Mutating a helical minibinder against an ESAT-6-like protein

The starting design is a 75-residue minibinder, modelled against an ESAT-6-like protein from Bacillota. None of the binders here has been made or assayed, and all structures and binding outcomes are computed.

Target: MNIKVNYQELHQAGQSLASQALEYESMIQRINQHMLSTSSIWSGSDNDAFIEHVQALQPELKKLVYVIQSYSDVLKTCASSYEQLQQNRLAQARNL

Starting design: GPEEAREELEKDIFEMLEILKQILKTMIKFGVPMSETFKEDAKAVVEMGSAMSGSSSPEMRELAEEVMELVKELE

Predicted starting complex, target first:
Amino acid sequence: MNIKVNYQELHQAGQSLASQALEYESMIQRINQHMLSTSSIWSGSDNDAFIEHVQALQPELKKLVYVIQSYSDVLKTCASSYEQLQQNRLAQARNL
Amino acid sequence: GPEEAREELEKDIFEMLEILKQILKTMIKFGVPMSETFKEDAKAVVEMGSAMSGSSSPEMRELAEEVMELVKELE
């Protein structure tokens, strides 16, 4: 029995965002580790400007992880709130 | 060498953009509002993919453009 809001989809979206944020963070760490482990290879090569650009963006990439995680938390909280509202309404209906 | 190391990094960045694409599709589907912080950070990821475009990765450029279109849709 569901209220009109699709809270099950909201919960699934929150879980998906959480999983995707972890995958995204893992990729940021892998990119950073790759650049560090090969840093001597890049020095003086034609790729210096590219690598410098990627390195400069690392802080912004990491900030995005936290923002996506916060959206996941919001979606999960909204889903739980709507589920609780539905249960309260069902309990009230039975008491009438 | 440098060419091989760059190719491995490009693959990592491509996979990261694919993940960001899926995240944005989820946000659009559920109407998640985009903060200015999220917008700036997502553009930084797209800039990283765009930096690859002059290197011979048309797939990366297409993906970066696709991700930017999704960011704009959330605005």
């Amino acid at each position: 029995m569901n209220i009109k809001v699709n809270y099950q989809e909201l919960h699934q979206a929150g879980q998906s965002l959480a999983s995707q944020a972890l995958e995204y963070e893992s990729m940021i760490q892998r990119i950073n580790q790759h650049m560090l482990s090969t840093s001597s290879i890049w020095s003086g090569s034609d790729n210096d400007a590219f690598i410098e650009h990627v390195q400069a963006l690392q802080p912004e990439l990491k900030k995005l992880v936290y923002v996506i995680q916060s959206y996941s938390d919001v979606l999960k909280t909204c889903a739980s709130s709507y589920e609780q509202l539905q249960q309260n309404r069902l309990a009230q209906a039975r008491n009438l | 060498g440098p060419e091989e190391a760059r190719e491995e990094l490009e693959k990592d960045i491509f996979e990261m953009l694919e993940i960001l694409k899926q995240i944005l599709k989820t946000m659009i589907k559920f109407g998640v509002p985009m903060s200015e912080t999220f917008k700036e950070d997502a553009k930084a990821v797209v800039e990283m993919g765009s930096a690859m475009s002059g290197s011979s990765s048309p797939e990366m450029r297409e993906l970066a453009e696709e991700v930017m279109e999704l960011v704009k849709e959330l605005e």

The binder lays two helices along a largely hydrophobic, helical face of the target. Helix 1 runs from target I41 and W42, past I31 and Y24, to L17 and L10, with binder D12 and E15 forming salt bridges to target R30. The following loop hydrogen bonds to target Y71, and helix 2 returns along target L64, L61 and F50. Each mutant is built on and compared with the best design so far, called the template. Mutations always refer to the binder.

1. The first mutant carries R6E, F30L and A42S. In helix 1, R6 packs on target W42 and F50 and hydrogen bonds to N47, while F30 covers target E9, L10 and A13. A42, in helix 2, grazes target L64. This mutant is predicted to bind more loosely than the template. It has no reliable pose, so contacts cannot show which mutation is responsible.

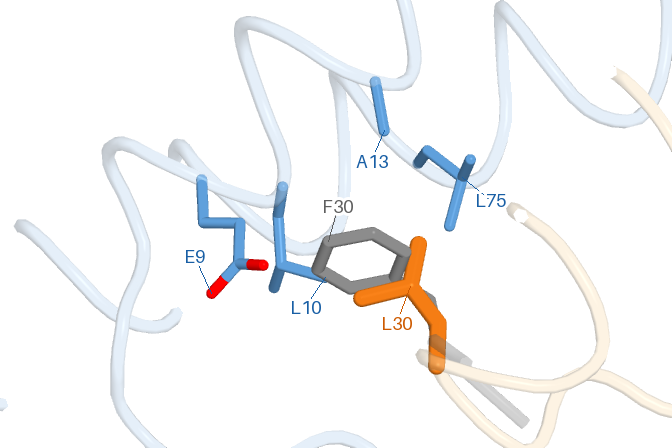
F30L near target E9, L10, A13 and L75, with the old side chain gray, the new one orange and target residues blue. Each close-up shows one of several predicted models, with close polar atoms joined by dashes; some don't hold up in repeat predictions, and the text doesn't count them.

2. E8D shortens a helix 1 residue that just brushes target H34. D41E lengthens a helix 2 residue that rests on target K63 and L64, hydrogen bonds to the L64 backbone and sits near the like charge of E60. The predicted outcome for binding is a gain. D8 remains marginal, while E41 trades the hydrogen bond for packing on target E60, still close to its charge. The extra reach may help, though neither mutation is tried alone. This mutant becomes the template.

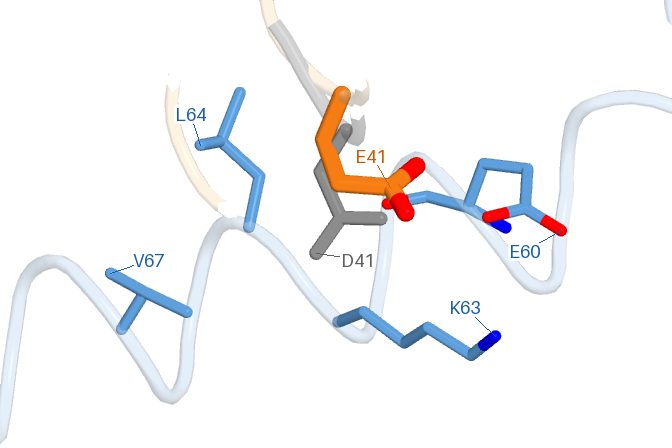
D41E with target E60, K63, L64 and V67.

3. Next come I23L, where helix 1 meets target L17, Q20 and I68, and M48L, where helix 2 meets target V54, L57 and L61. If we introduce both, we can expect much looser binding. L23 keeps the same partners, but L48 loses target L61, and binder A5 and R6 slip off target W42 and F50, respectively. Methionine's long, flexible chain may fit better than branched leucine, although the altered shape at position 23 could also matter.

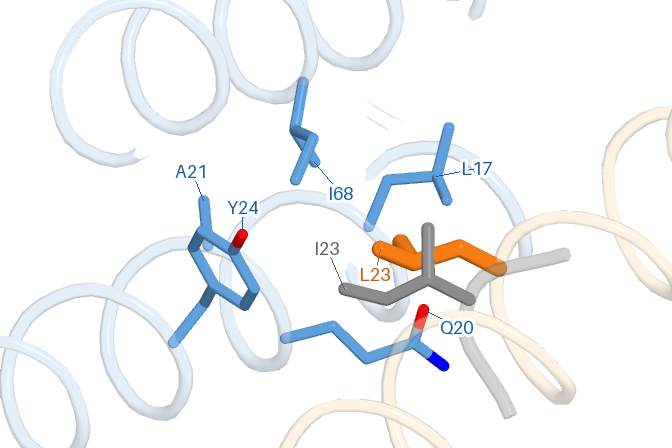
I23L among target L17, Q20, A21, Y24 and I68.

4. A51S adds a hydroxyl to a helix 2 residue that, in this template, only skims target H53. With it, the binder is expected to bind about as before. S51 stays just as peripheral and finds no hydrogen bond to the target, which probably explains the tolerance. The template is kept.

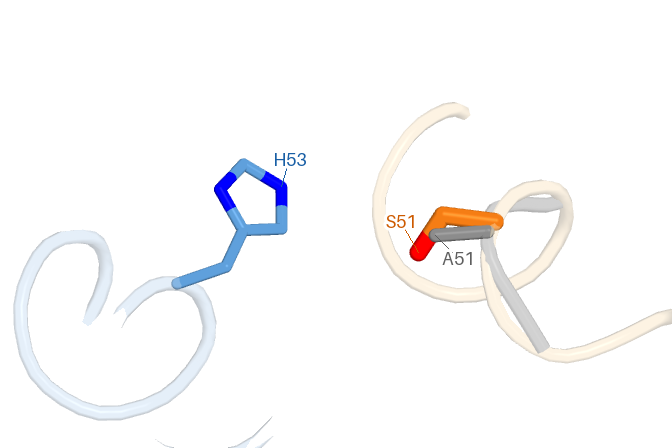
A51S beside target H53.

5. R6N is paired with F30L. R6 lies on target W42 and F50 and bonds to N47, and F30 now rests on target E9 and A13. Per the model, the pair probably impairs recognition of the target. N6 hardly reaches target T38 and N47, L30 shifts to target L10 and L75, and binder T26 loses target L17. Smaller side chains at both ends of helix 1 may loosen its hold.

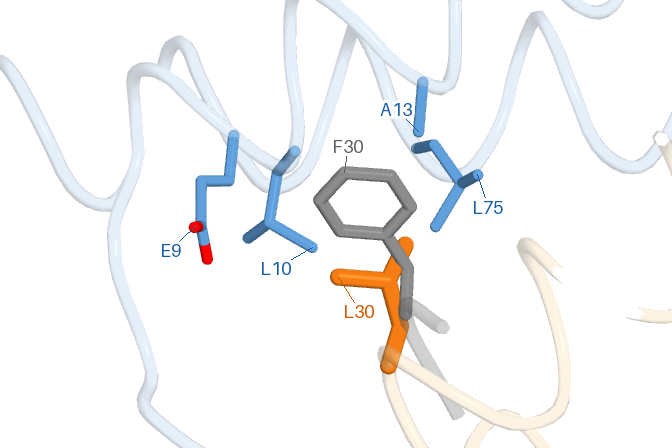
F30L with target E9, L10, A13 and L75.

6. Helix 1 is changed by A5I, E15Y and T26I. A5 touches target T38 and W42, E15 packs on target M27 and pairs with R30, and T26 touches target L17. What follows for predicted binding is impairment. I5 loses W42, I26 adds no partner, and Y15 keeps M27 but swaps the salt bridge for a hydrogen bond to target E23. The added bulk seems not to repay the lost interactions, but the causes cannot be separated.

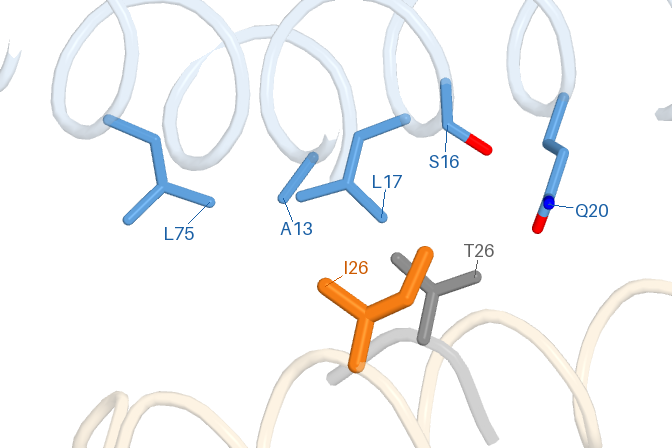
T26I near target A13, S16, L17, Q20 and L75.

7. P2K replaces the proline that touches target I41 at the start of helix 1. This mutant is expected to bind much like the template. K2 keeps I41, adds target W42 and forms a salt bridge with target D48, while packing is lost elsewhere, including binder M16 on target I31. The changes may cancel, and an exposed salt bridge often adds little because water competes for both charges. The template stays.

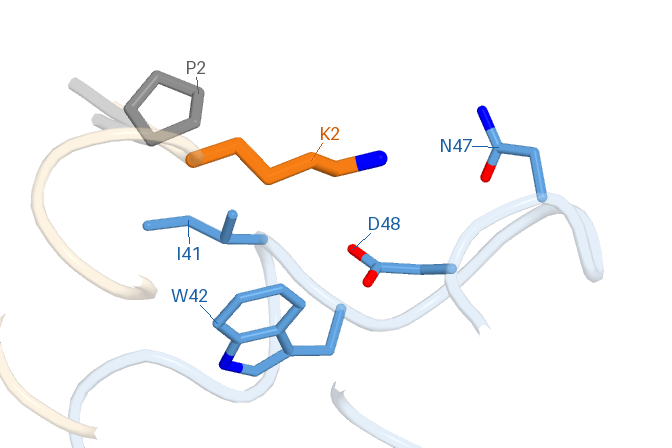
P2K with target I41, W42, N47 and D48.

8. This mutant combines M16R, E41D and A51W. M16, midway along helix 1, nestles among target Y24, M27, I31 and L61. E41 packs on target E60, K63 and L64, and A51 skims target H53. The computed result for binding is a large loss. No dependable pose emerges. Burying arginine in the hydrophobic site of M16 is a plausible cause, but the bulky tryptophan and the return to D41 may contribute.

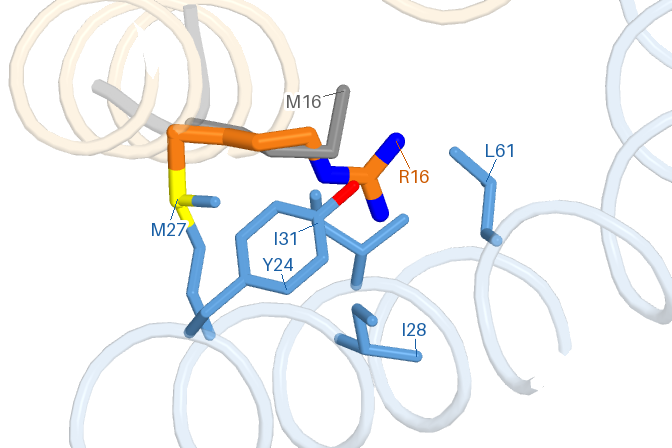
M16R among target Y24, M27, I28, I31 and L61.

9. E15P alters the residue that touches target M27 and pairs with R30, and M48R alters the one lying on target V54, L57 and L61. With both introduced, the prediction is far looser binding. P15 keeps M27 but has no salt bridge, and neighboring binder D12 loses packing on target M27 and R30. R48 leaves V54 and L61, hydrogen bonding to target H53 and resting on A56 and L57. Proline likely strains helix 1, while arginine seems to turn away from a patch that cannot solvate its charge.

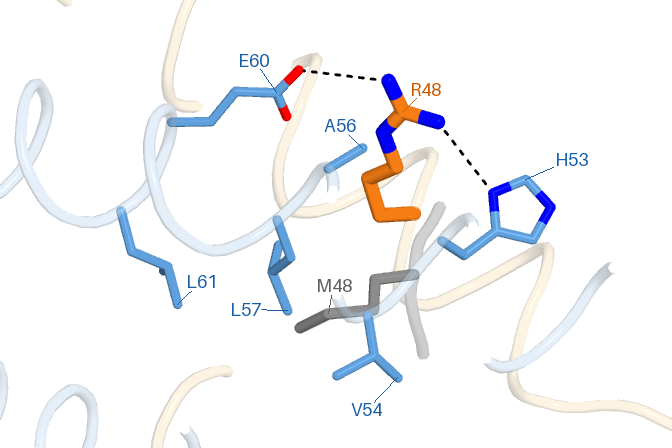
M48R near target H53, V54, A56, L57, E60 and L61.

10. R6A, F30L and M48R come together, replacing residues that contact target W42, N47 and F50, target E9 and A13, and target V54, L57 and L61, respectively. With these, the binder is predicted to bind much less avidly. A6 retains only F50, L30 touches target A13 and L75, and R48 keeps L57 with a backbone hydrogen bond to target H53. No mutation is isolated, but each replacement of M48 so far loses target L61 and accompanies a large predicted drop.

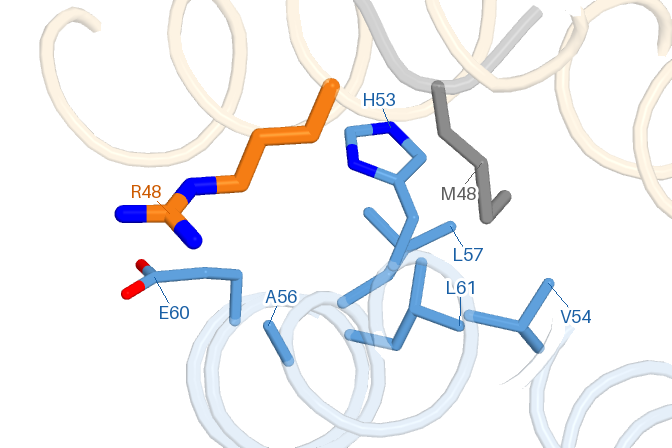
M48R and the surrounding target H53, V54, L57 and L61.

11. R6F alone puts an aromatic ring in place of the arginine that meets target W42, N47 and F50. In the model, it probably weakens recognition of the target. F6 packs on W42 but loses F50 and cannot make the hydrogen bond to N47. The site appears to favor a long, flexible chain with a polar tip over a rigid ring.

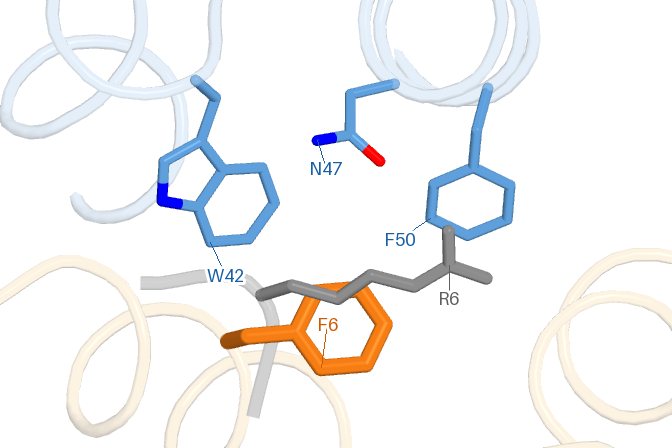
R6F beside target W42, N47 and F50.

12. The same arginine, with the same partners, is changed by R6V. The expected effect on binding is severe impairment. V6 likewise keeps only target W42, and binder A5 loses its own contact with that ring. Valine's short reach and poor helix propensity may explain why it fares worse than phenylalanine.

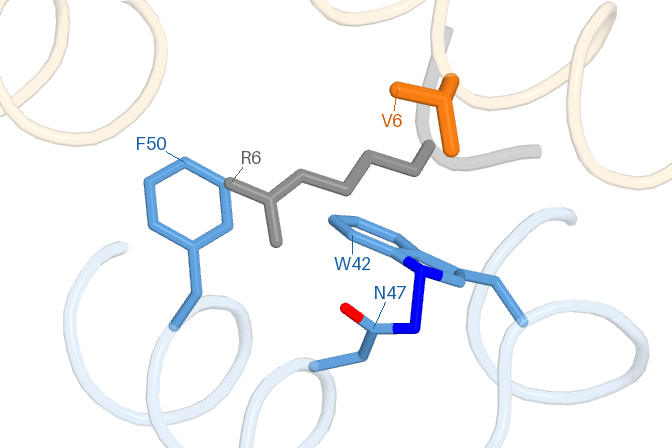
R6V beside target W42, N47 and F50.

13. M52L changes the helix 2 residue that rests on target F50. This mutant is predicted to bind about as well as the template. L52 keeps F50 and adds target H53 and V54, but binder M48 loses V54 and binder M16 loses target I31. Packing seems to be redistributed rather than improved, and the template is unchanged.

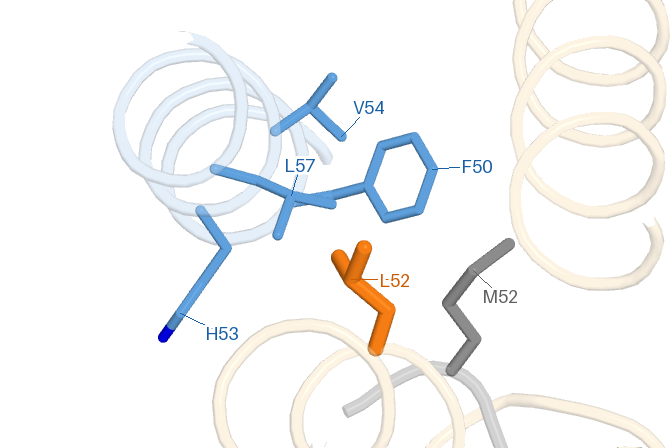
M52L with target F50, H53, V54 and L57.

14. The mutations are I19R, E41N and V45Y. I19, in helix 1, packs on target Q20, E23 and Y24. In helix 2, E41 meets target E60, K63 and L64, and V45 touches target L61. The modelled outcome for binding is a heavy loss. R19 adds target M27 but makes no salt bridge with E23. N41 loses K63 and bonds to the E60 backbone, and Y45 still touches only L61. Binder D12 loses packing on target M27 and R30, so the larger side chains may be shifting the helices out of place.

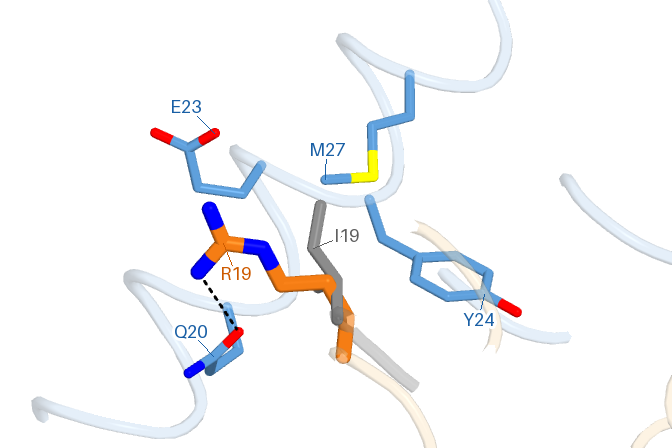
I19R among target Q20, E23, Y24 and M27.

15. This mutant has L9V, F38H and A42M. L9, in helix 1, packs on target I31 and M35. F38, in helix 2, covers target L64, V67, I68 and Y71, and A42 grazes target L64. If we introduce all three, we can expect roughly steady binding. V9 touches target I31, H34 and F50. H38 gives up L64 and I68 but hydrogen bonds to Y71, while M42 packs on L64 and may fill in for the lost phenylalanine. The template is retained.

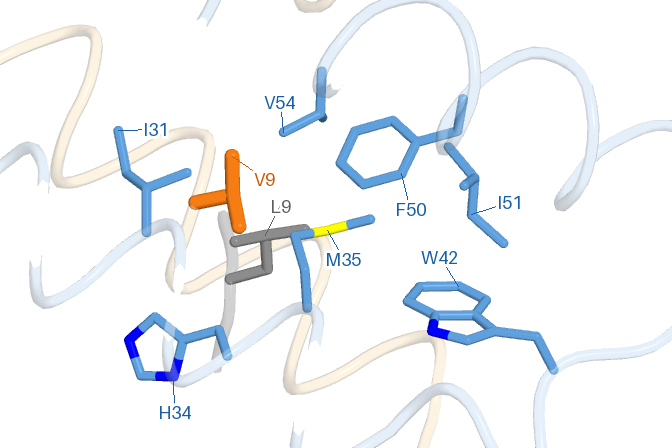
L9V near target I31, H34, M35, W42 and F50.

16. D8K, L9I and E41G are made together. D8 brushes target H34, L9 packs on target I31 and M35, and E41 rests on target E60, K63 and L64, close to the E60 charge. With these, the binder is predicted to bind more avidly. K8 packs on H34, and I9 keeps I31 while exchanging M35 for H34 and W42. G41 makes little contact, but binder T37 gains target K63 and V67, and binder A44 gains target L57. Removing the acid may ease repulsion and let helix 2 settle closer, though the credit cannot be divided. This mutant becomes the template.

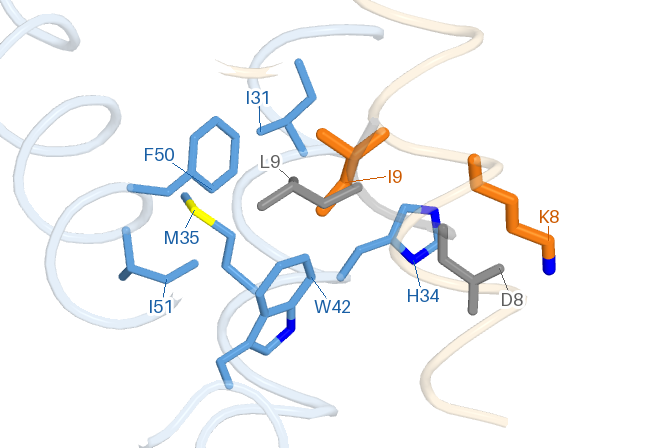
L9I and D8K with target I31, H34, M35, W42 and F50.

17. V45D places an acid where valine in helix 2 now packs on target Y24. Per the model, it probably enhances recognition of the target. D45 hydrogen bonds to Y24 and packs on both it and target L61. Binder M16 also gains L61, and binder E47 bonds to target H53. A short carboxylate probably suits this otherwise hydrophobic spot because the tyrosine offers it a polar partner. This mutant becomes the template.

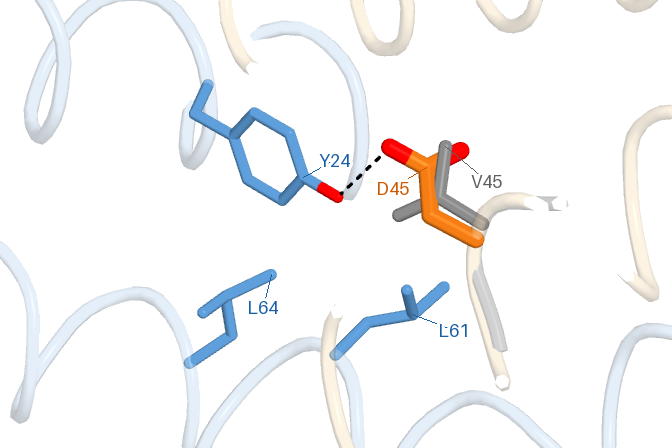
V45D with target Y24, L61 and L64.

The best design overall is mutant 17, which differs from the start by E8K, L9I, D41G and V45D. It has a confidently modelled interface and is predicted to bind far better than the starting design.

Final design: GPEEAREKIEKDIFEMLEILKQILKTMIKFGVPMSETFKEGAKADVEMGSAMSGSSSPEMRELAEEVMELVKELE

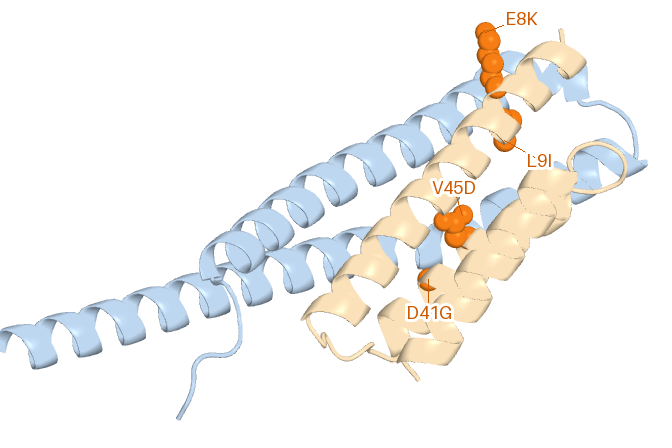
The final complex, with the target pale blue, the binder pale orange and side chains that differ from the start as orange spheres.

The predictions favor a binder that covers this target's long hydrophobic face with well-fitted nonpolar side chains. Binder I9, M16, I19 and I23 follow the target from I31 through Y24 to L17, and F30 covers target L10 and A13. On helix 2, binder F38 covers target L64, V67, I68 and Y71, and M48 spans target V54, L57 and L61. Histidine at position 38 is tolerated in a mutant that also carries V9 and M42.

The favored polar residues have specific partners: binder D45 with target Y24, D12 with target R30, and the loop at P33 and S35 with target Y71. Arginine is preferred at binder position 6, beside target W42, although its hydrogen bond to target N47 is absent from the final model. Lysine at 8 and glycine at 41 are favored as a set with I9, while positions 2, 51 and 52 accept the mutations tried singly there without a predicted gain.

The clearest thing to avoid is replacing binder R6 with phenylalanine or valine. Combined mutants also caution against arginine at 16, 19 or 48, leucine at 23, 30 or 48, proline at 15 and tyrosine at 45, though none of these is tried alone.